Side-chain choices for a minibinder against a bacterial Pleckstrin homology domain

An exposed strand edge offers backbone groups that can hydrogen-bond to a partner, but water already satisfies them, so a binder must repay the cost of displacing it. The target here, a bacterial Pleckstrin homology domain-containing protein, presents such an edge beside a helix bearing both polar and nonpolar groups. The problem is to choose side chains that suit this mixed surface. All structures and binding outcomes below are computed predictions, with no assay behind them.

Target sequence: MADVIYDNKSQLEQVQSGLLEGETIIAVYDAIGVGTGFLGLTTRRIILQDKSFVGKKFAITSIPYSKVSSVSVVSNKSWAGQFFSSGEIAITVGQHVYEVEFRGSDKAHHAHNLILSLAS

Starting binder sequence: GELRPARLDVELQGGRVVRARYIQEDNGKRREVDLEARKDPDSGEVVINPRLRDGSDDEEFLDDVKDRLRDEFEKILNQ

Predicted starting complex, target first:
């Protein structure tokens, strides 16, 4: 397995179980905050687990890279303003915006740049 | 370094980077920089053309933004 980036092996395995033929995983980032699970990036698509929830439900959303309109990264999330405790990206797909928060701004920047590289 | 840039937005059309915006707040002052970033077809070099959204001409600041974002856009455009 070529150097797959992942935070959590069970999340990696969950993404692996749903891969299409010829599709390989590039990264699976653990997401933080209430109701979010992971952001997965494969050779074909973005795979978003969203646990924002009513009644313990979650969603898996697949977003082909060709559908991405923009990606934004925000690196100053601390209300104190001086140190990062987290970083956030926003992925725009038509009229929908998907927000994903990560531990550390470095991870948010890495995810932002990797998505753009795969989508462009 | 210390703090990362506050916000970087990158817009795609047809799988190509068409617009980028860098937004920084410093001492309560918000500065918005419009960026055009592309790969030079002859040299392969990433070219960044920043300008302040308010039209002001702060070359030192814009050169600093260009230098900070060069590595990011090289990762985005060169894979």
């Amino acid at each position: 397995m070529a150097d797959v980036i992942y935070d959590n092996k069970s999340q990696l395995e969950q993404v692996q179980s749903g891969l299409l033929e010829g599709e390989t995983i590039i990264a699976v980032y653990d997401a933080i905050g209430v109701g979010t699970g992971f952001l997965g990036l494969t050779t074909r698509r973005i795979i978003l687990q969203d646990k924002s929830f009513v009644g313990k439900k979650f969603a898996i959303t697949s977003i082909p890279y060709s559908k991405v309109s923009s990606v934004s990264v925000v690196s100053n999330k601390s209300w104190a303003g001086q140190f990062f405790s987290s970083g956030e990206i926003a992925i725009t797909v038509g009229q929908h915006v998907y927000e994903v928060e990560f531990r550390g701004s470095d991870k948010a920047h890495h995810a932002h740049n990797l998505i753009l590289s795969l989508a462009s | 370094g210390e703090l990362r840039p506050a916000r970087l937005d990158v817009e795609l059309q047809g799988g190509r980077v068409v617009r980028a915006r860098y937004i920084q707040e410093d001492n309560g002052k918000r500065r918005e920089v419009d960026l055009e970033a592309r790969k030079d077809p002859d040299s392969g070099e990433v070219v960044i053309n920043p300008r302040l959204r308010d039209g002001s001409d702060d070359e030192e600041f814009l050169d600093d933004v260009k230098d900070r974002l060069r590595d990011e856009f090289e990762k985005i455009l060169n894979q």

The 79-residue binder pairs its first strand with the target strand around S69 to S75 and rests its helix against the target helix around H109 to S117. Each design is built from and compared with the reference, meaning the best design so far, initially the starting sequence. Substitutions always refer to the binder and carry forward only when a design becomes the reference.

Design 1. E72, in the binder's helix, hydrogen-bonds to target H109 and N113. What happens to binding with E72T?

Result: Predicted binding is roughly unchanged. The shorter threonine gives up those bonds and only grazes target N113, which suggests that they bring little net benefit.

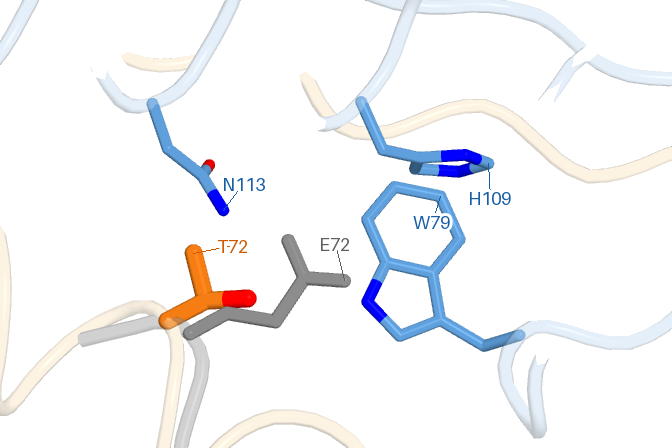
E72T is shown near target W79, H109 and N113, with the old side chain gray, the new one orange and target residues blue. Each close-up shows one of several predicted models, with close polar atoms joined by dashes; some don't hold up in repeat predictions, and the text doesn't count them.

Design 2. E72H puts an imidazole ring in place of the same glutamate, the partner of target H109 and N113. Does it leave binding better or worse than in the reference?

Result: Neither; modelled binding looks about equal. Histidine hydrogen-bonds to target H112 and lies against H112 and N113, while its backbone bonds to N113. Binder K75 also meets target N113. Apparently one polar arrangement is worth about as much as the other.

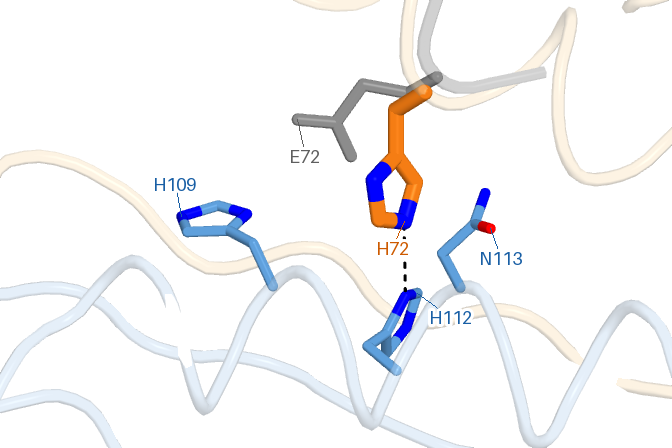
E72H is shown with target H109, H112 and N113.

Design 3. In the binder's strand, V10 pairs its backbone with target V71 and rests against target L116. Would the V10L variant bind more weakly or more strongly?

Result: Far more weakly, by prediction, and the binder cannot be placed reliably. Leucine is longer and branches farther from the backbone, so it may fit poorly where valine sits.

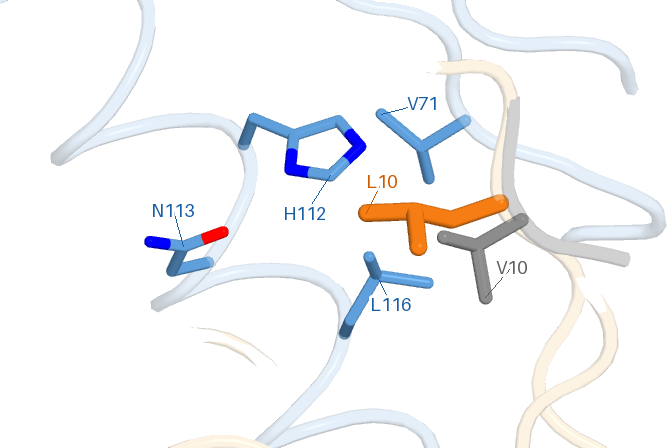
V10L is laid onto the reference pose beside target V71, H112, N113 and L116.

Design 4. Binder A6, in the same strand, pairs its backbone with target S75. Should we expect A6I to boost binding?

Result: Yes, a large boost is predicted, and this design becomes the reference. Isoleucine keeps the pairing and adds packing against target S75. It probably covers surface that a methyl group cannot reach, and its beta branching may also steady the strand.

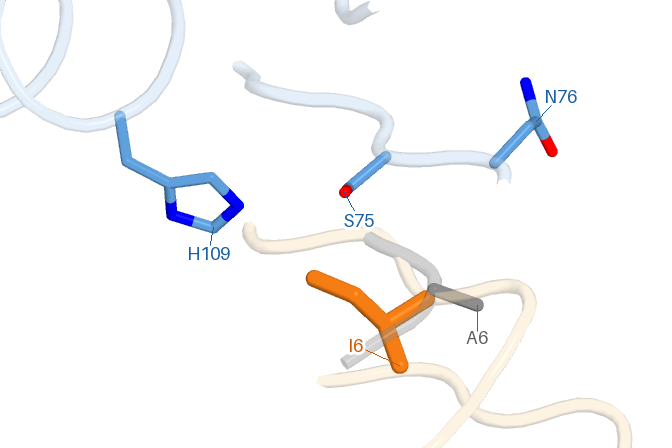
A6I is shown with target S75, N76 and H109.

Design 5. Binder strand residue L8 pairs with the backbone of target V73 and leans on target H112. If the reference acquired L8N, which way would binding move?

Result: Sharply downward in the prediction, with no dependable bound arrangement. Asparagine is close to leucine in size, but its amide is probably costly to remove from water and a poor cover for the histidine ring.

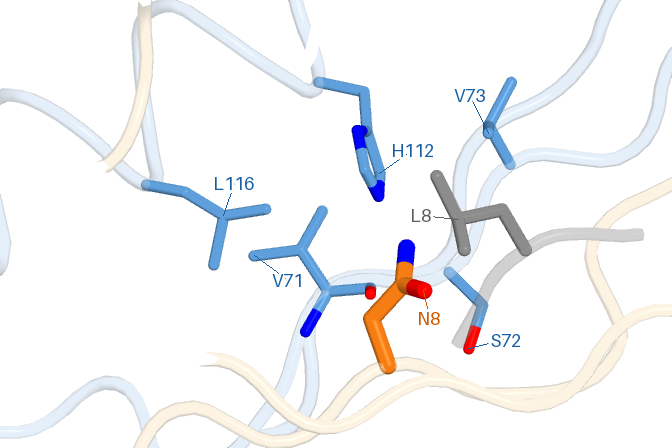
L8N is laid onto the reference pose near target V71, V73, H112 and L116.

Design 6. Binder helix residue I76 contacts target N113 and L116, while the binder's terminal Q79 only skims target S117 and S120 in this reference. If we swap in I76V + Q79N, does the binder hold on any differently?

Result: Yes, it is expected to lose much of its hold, and its placement becomes uncertain. Trimming isoleucine may leave a gap beside target L116, but the effects of the two substitutions cannot be separated.

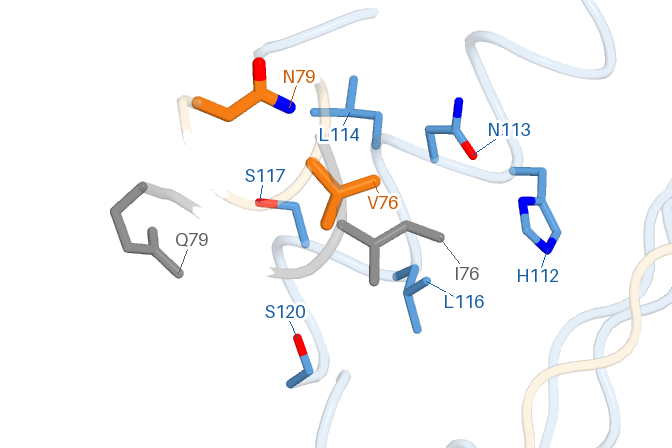
I76V + Q79N is shown with target N113, L116, S117 and S120.

Design 7. K75, in the binder's helix, makes only glancing contact with target N113 and S117. What happens to binding if we go with K75H?

Result: Predicted binding gets much weaker. Histidine's own contact is just as faint. Binder I6 gains packing with target H109, but binder L12 loses target A119, and binder E72 loses its bond to target N113. A shift across the interface is possible, though the local contacts do not explain so large a decline.

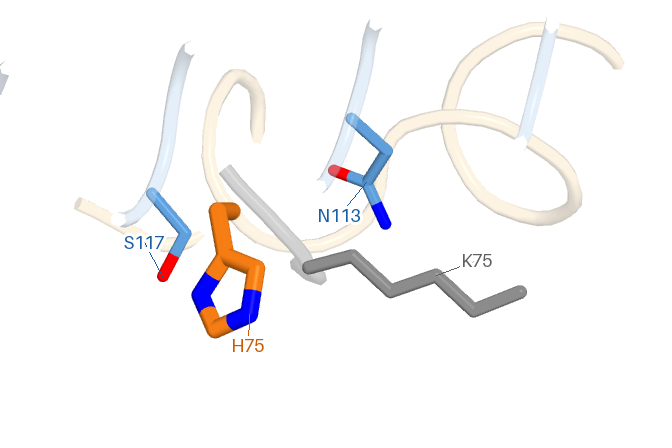
K75H is shown with target N113 and S117.

Design 8. V10I adds one carbon to the binder valine that pairs with target V71 and touches target L116. Does it leave binding better or worse?

Result: Far worse, as computed. Both the pairing and the packing survive, so the contacts offer no explanation. Since leucine also fares badly here, a reasonable inference is that the space is too tight for more than valine, even when beta branching is preserved.

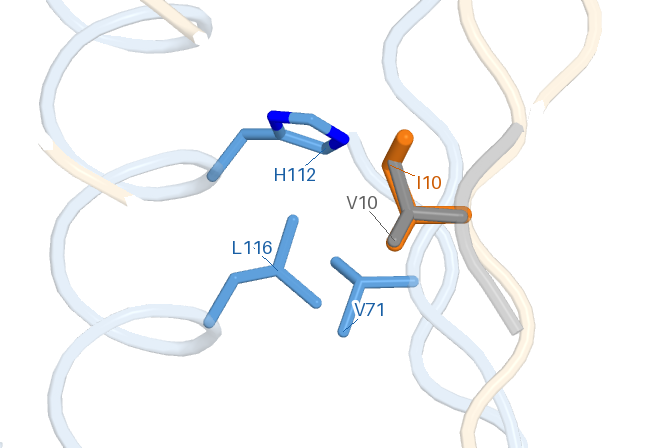
V10I is shown with target V71, H112 and L116.

Design 9. Binder strand residue E11 lightly brushes target S69 and S70. Would the E11N variant bind more weakly than the reference, or more strongly?

Result: Much more weakly, the prediction says, and no trustworthy complex emerges. Such light contacts do not account for this. Asparagine's low preference for strands might unsettle the paired residues on either side.

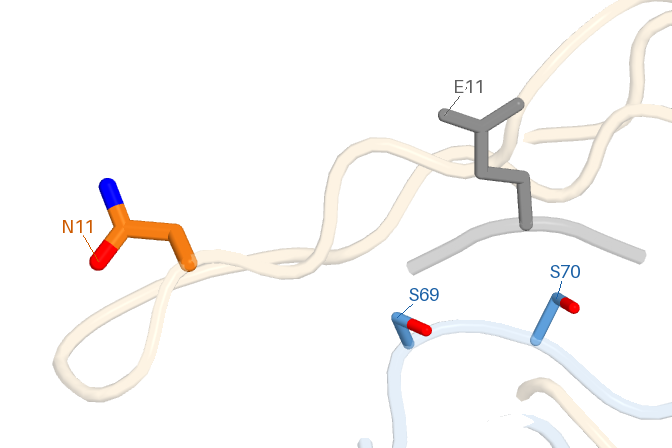
E11N is laid onto the reference pose beside target S69 and S70.

Design 10. Near the end of the binder's strand, L12 pairs with the backbone of target S69 and nestles against target L116 and A119. Should we expect L12K to boost binding?

Result: No, expect a steep decline, with the binder's position unresolved. Lysine would bring a charge to a nonpolar patch, probably with nothing to compensate for the water it sheds.

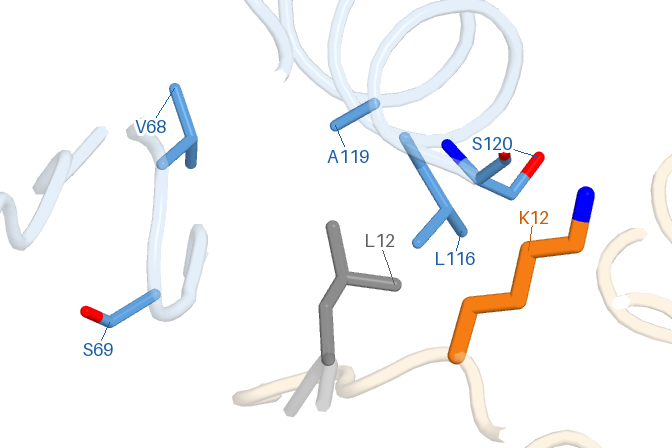
L12K is shown with target V68, S69, L116 and A119.

Design 11. Binder strand residue R4, salt-bridged to target D106 at the start, has no lasting target contact in this reference, while binder L12 covers target L116 and A119. If the reference acquired R4Q + L12A, which way would binding move?

Result: Far downward, by prediction, and the bound geometry is unclear. Alanine's short reach toward the nonpolar patch is a plausible cause, although a contribution from R4Q cannot be excluded.

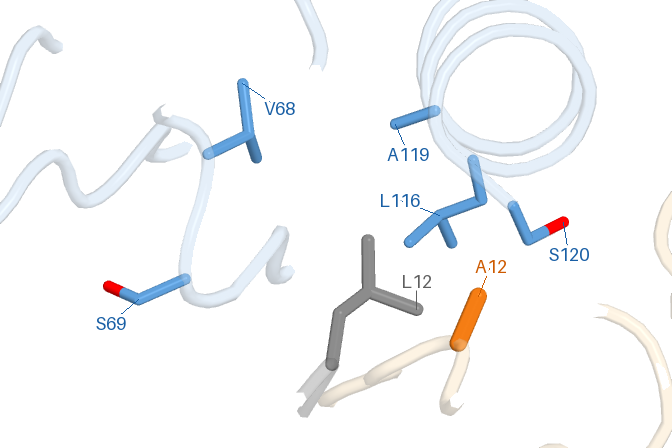
L12A is laid onto the reference pose near target S69, L116 and A119.

Design 12. P5, early in the binder's strand, sits against target N76. If we swap in P5S, does the binder hold on any differently?

Result: Yes, its modelled hold loosens. Serine hydrogen-bonds to target N76, binder R4 pairs with target K77, and binder I6 reaches target H109. In the binder's helix, E72 trades its bond to target H109 for packing against target N113, a contact that binder I76 loses. The new polar bonds may not repay the loss of proline's nonpolar surface.

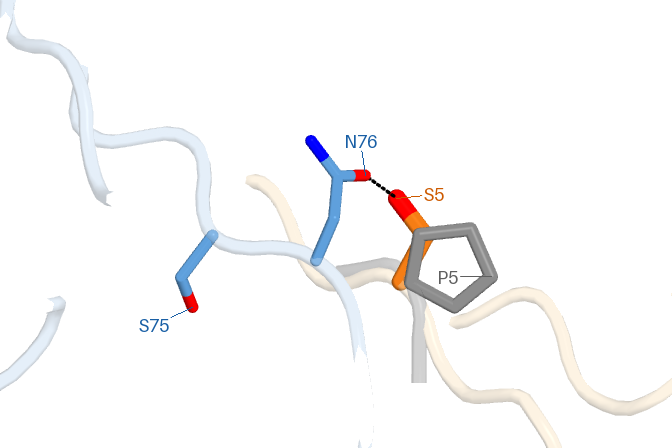
P5S is shown with target S75 and N76.

Design 13. L12Y puts an aromatic ring where the binder's leucine pairs with target S69 and meets target L116 and A119. What happens to binding?

Result: It is predicted to get much weaker, and the binder has no well-defined placement. Tyrosine may be too bulky and rigid for this patch. Together with the lysine and alanine designs, this suggests a need for medium-sized aliphatic bulk.

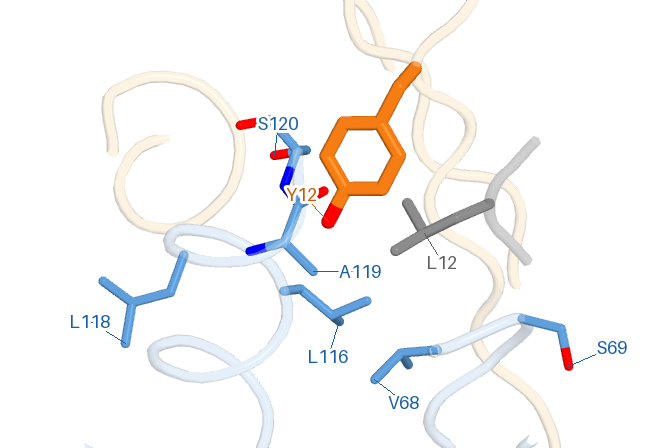
L12Y is laid onto the reference pose near target S69, L116, A119 and S120.

Design 14. Binder strand residues P5 and R7 lie against target N76 and V74, respectively. Does P5L + R7Y leave binding better or worse than in the reference?

Result: Better, as computed, and both substitutions join A6I in the new reference. Leucine now covers target V74, tyrosine lies against target S72, and binder R4 pairs its backbone with target K77. Binder D9 exchanges its hydrogen bond to target S72 for packing, and binder E72 loses its bond to target H109. Removing proline may let the strand pair farther while the new side chains cover its neighbor, but neither substitution can be credited alone.

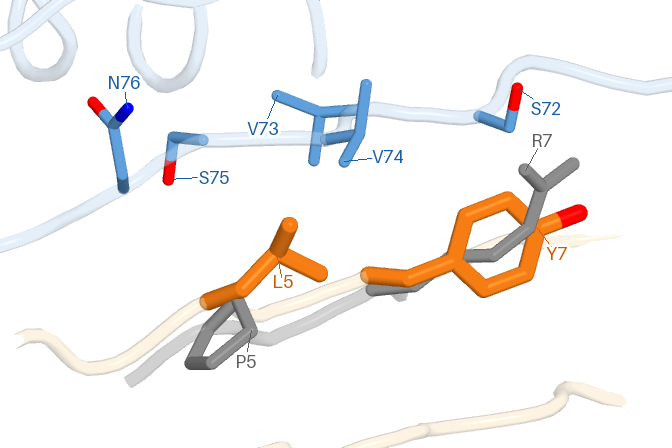
P5L + R7Y is shown with target S72, V74 and N76.

Design 15. Binder E72 now hydrogen-bonds only to target N113. Would the E72Y variant bind more weakly or more strongly?

Result: More weakly, according to the prediction. Tyrosine hydrogen-bonds to target H112 and to the backbone of target H109 and N113, and presses against H112 and N113. Binder E2 also pairs with target W79, while binder I76 loses target N113. The richer contacts do not explain the decline; perhaps the large ring fits awkwardly between the helices.

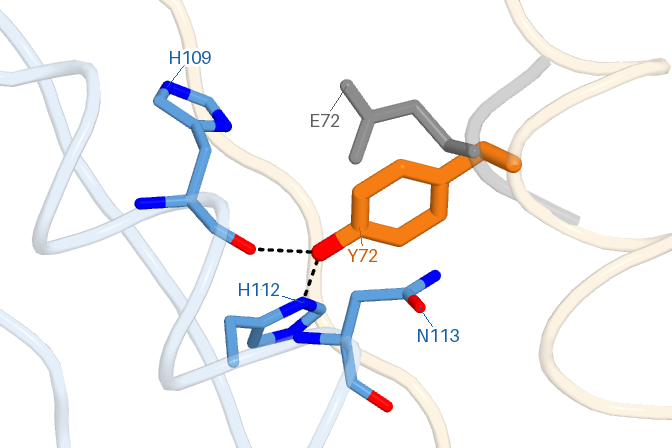
E72Y is shown with target H109, H112 and N113.

Design 16. Binder Y7 rests against target S72, and Y7F removes only its hydroxyl. Should we expect a boost in binding?

Result: No, a large decline is predicted. Phenylalanine merely skirts target S72 through S75, and binder L5 loses its contact with target V74. The hydroxyl may help position the ring and its neighbor, although it shows no hydrogen bond to the target in the reference.

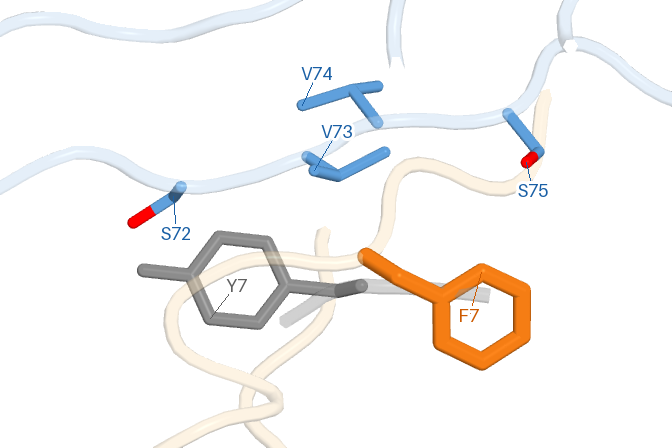
Y7F is shown with target S72, V73, V74 and S75.

Design 17. E72L replaces the binder glutamate that hydrogen-bonds to target N113 with a hydrocarbon side chain of similar size. If the reference acquired it, which way would binding move?

Result: Upward, by prediction, and this design becomes the reference. Leucine settles against target N113 and L116. Binder E2 pairs with target W79, binder K75 meets target S117, and binder Q79 bonds to that serine's backbone, though binder I76 loses target N113. With threonine and histidine making no difference in an earlier background and tyrosine unfavorable, compact nonpolar contact reaching target L116 seems more valuable here than hydrogen bonds.

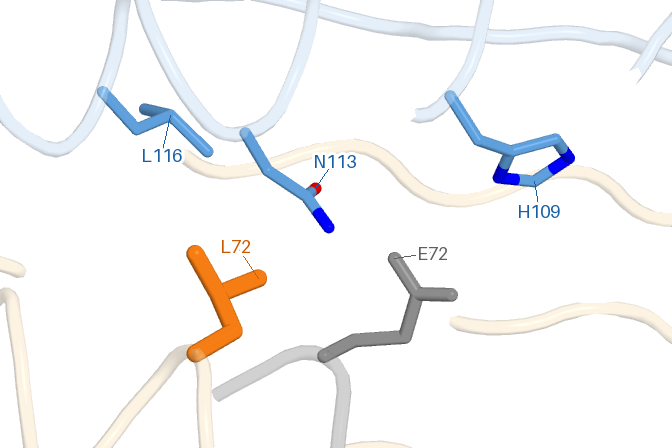
E72L is shown with target H109, N113 and L116.

Design 18. Binder I6 pairs with target S75 and now touches target H109, while binder Q79 hydrogen-bonds to the backbone and side chain of target S117. If we swap in I6R + Q79K, does the binder hold on any differently?

Result: Yes, its predicted hold weakens. Arginine keeps the backbone pairing but loses the packing with target H109. Lysine lies against target S117 and bonds to the backbone of S117 and S120, and the backbone of binder I76 bonds to target S120. Losing isoleucine may outweigh these gains, but neither substitution is tested alone.

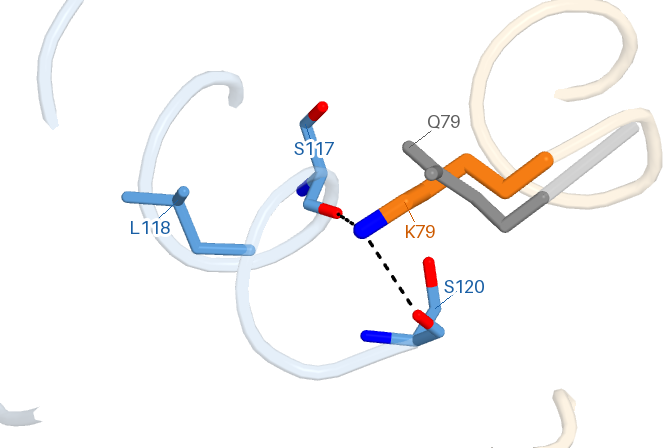
Q79K is shown with target S117, L118 and S120.

Design 19. Binder Y7 contacts target S72, while binder L8 pairs with target V73 and meets target H112 through both packing and a backbone hydrogen bond. What happens to binding with Y7V + L8T?

Result: Computed binding gets much weaker, and the complex cannot be modelled with confidence. Both new residues favor strands, so lost side-chain coverage is the likelier cause. That fits the earlier sensitivity of both positions, though their shares here are unknown.

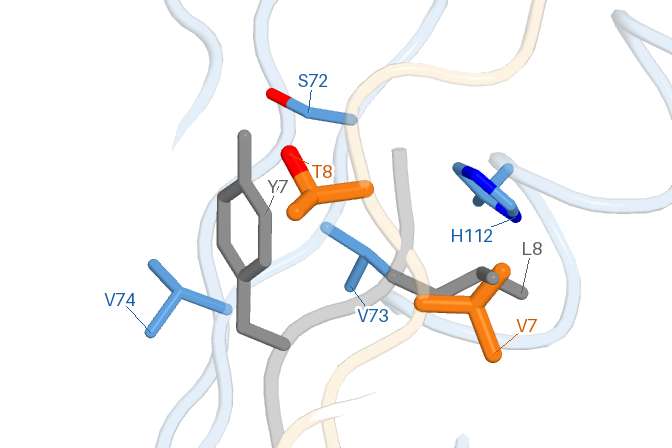
Y7V + L8T is laid onto the reference pose near target S72, V73, V74 and H112.

The best overall is design 17, which carries P5L + A6I + R7Y + E72L. It is predicted to bind far better than the starting binder, and its interface is modelled with confidence.

Final binder sequence: GELRLIYLDVELQGGRVVRARYIQEDNGKRREVDLEARKDPDSGEVVINPRLRDGSDDEEFLDDVKDRLRDLFEKILNQ

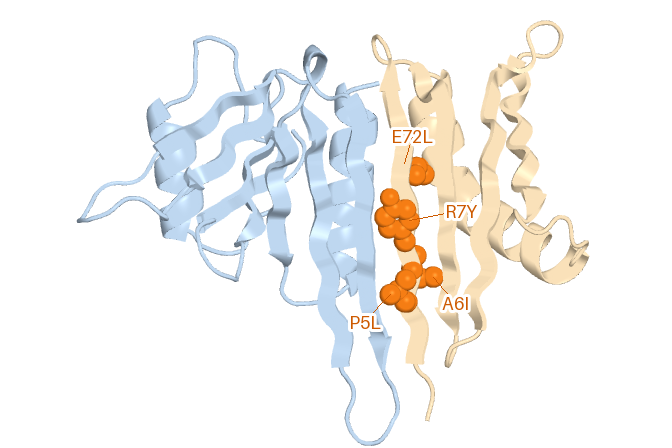
The whole final complex is shown with the target pale blue, the binder pale orange and the side chains that differ from the start as orange spheres.

The predictions favor a binder that extends the target's sheet, with binder E2, R4, I6, L8, V10 and L12 pairing their backbones with target W79, K77, S75, V73, V71 and S69, respectively. The side chains facing the target helix do best when aliphatic and closely sized: isoleucine at binder position 6 against target H109, leucine at 8 against target H112, valine at 10 against target L116, and leucine at 12 against target L116 and A119. On the strand's other face, the favored combination is leucine at 5 and tyrosine at 7, hydroxyl included, over target V74 and S72.

In the binder's helix, the predictions favor leucine at 72 and keeping isoleucine at 76, both against target L116, with binder K75 and the terminal Q79 beside target S117. They disfavor extra bulk at binder position 10, a small polar residue at 8, a charge or an aromatic ring at 12, serine at 5 and tyrosine at 72. They also caution against treating lightly contacting positions as free to change, as E11N and K75H show, and against assuming that added hydrogen bonds will do more for predicted binding than a well-fitted nonpolar side chain.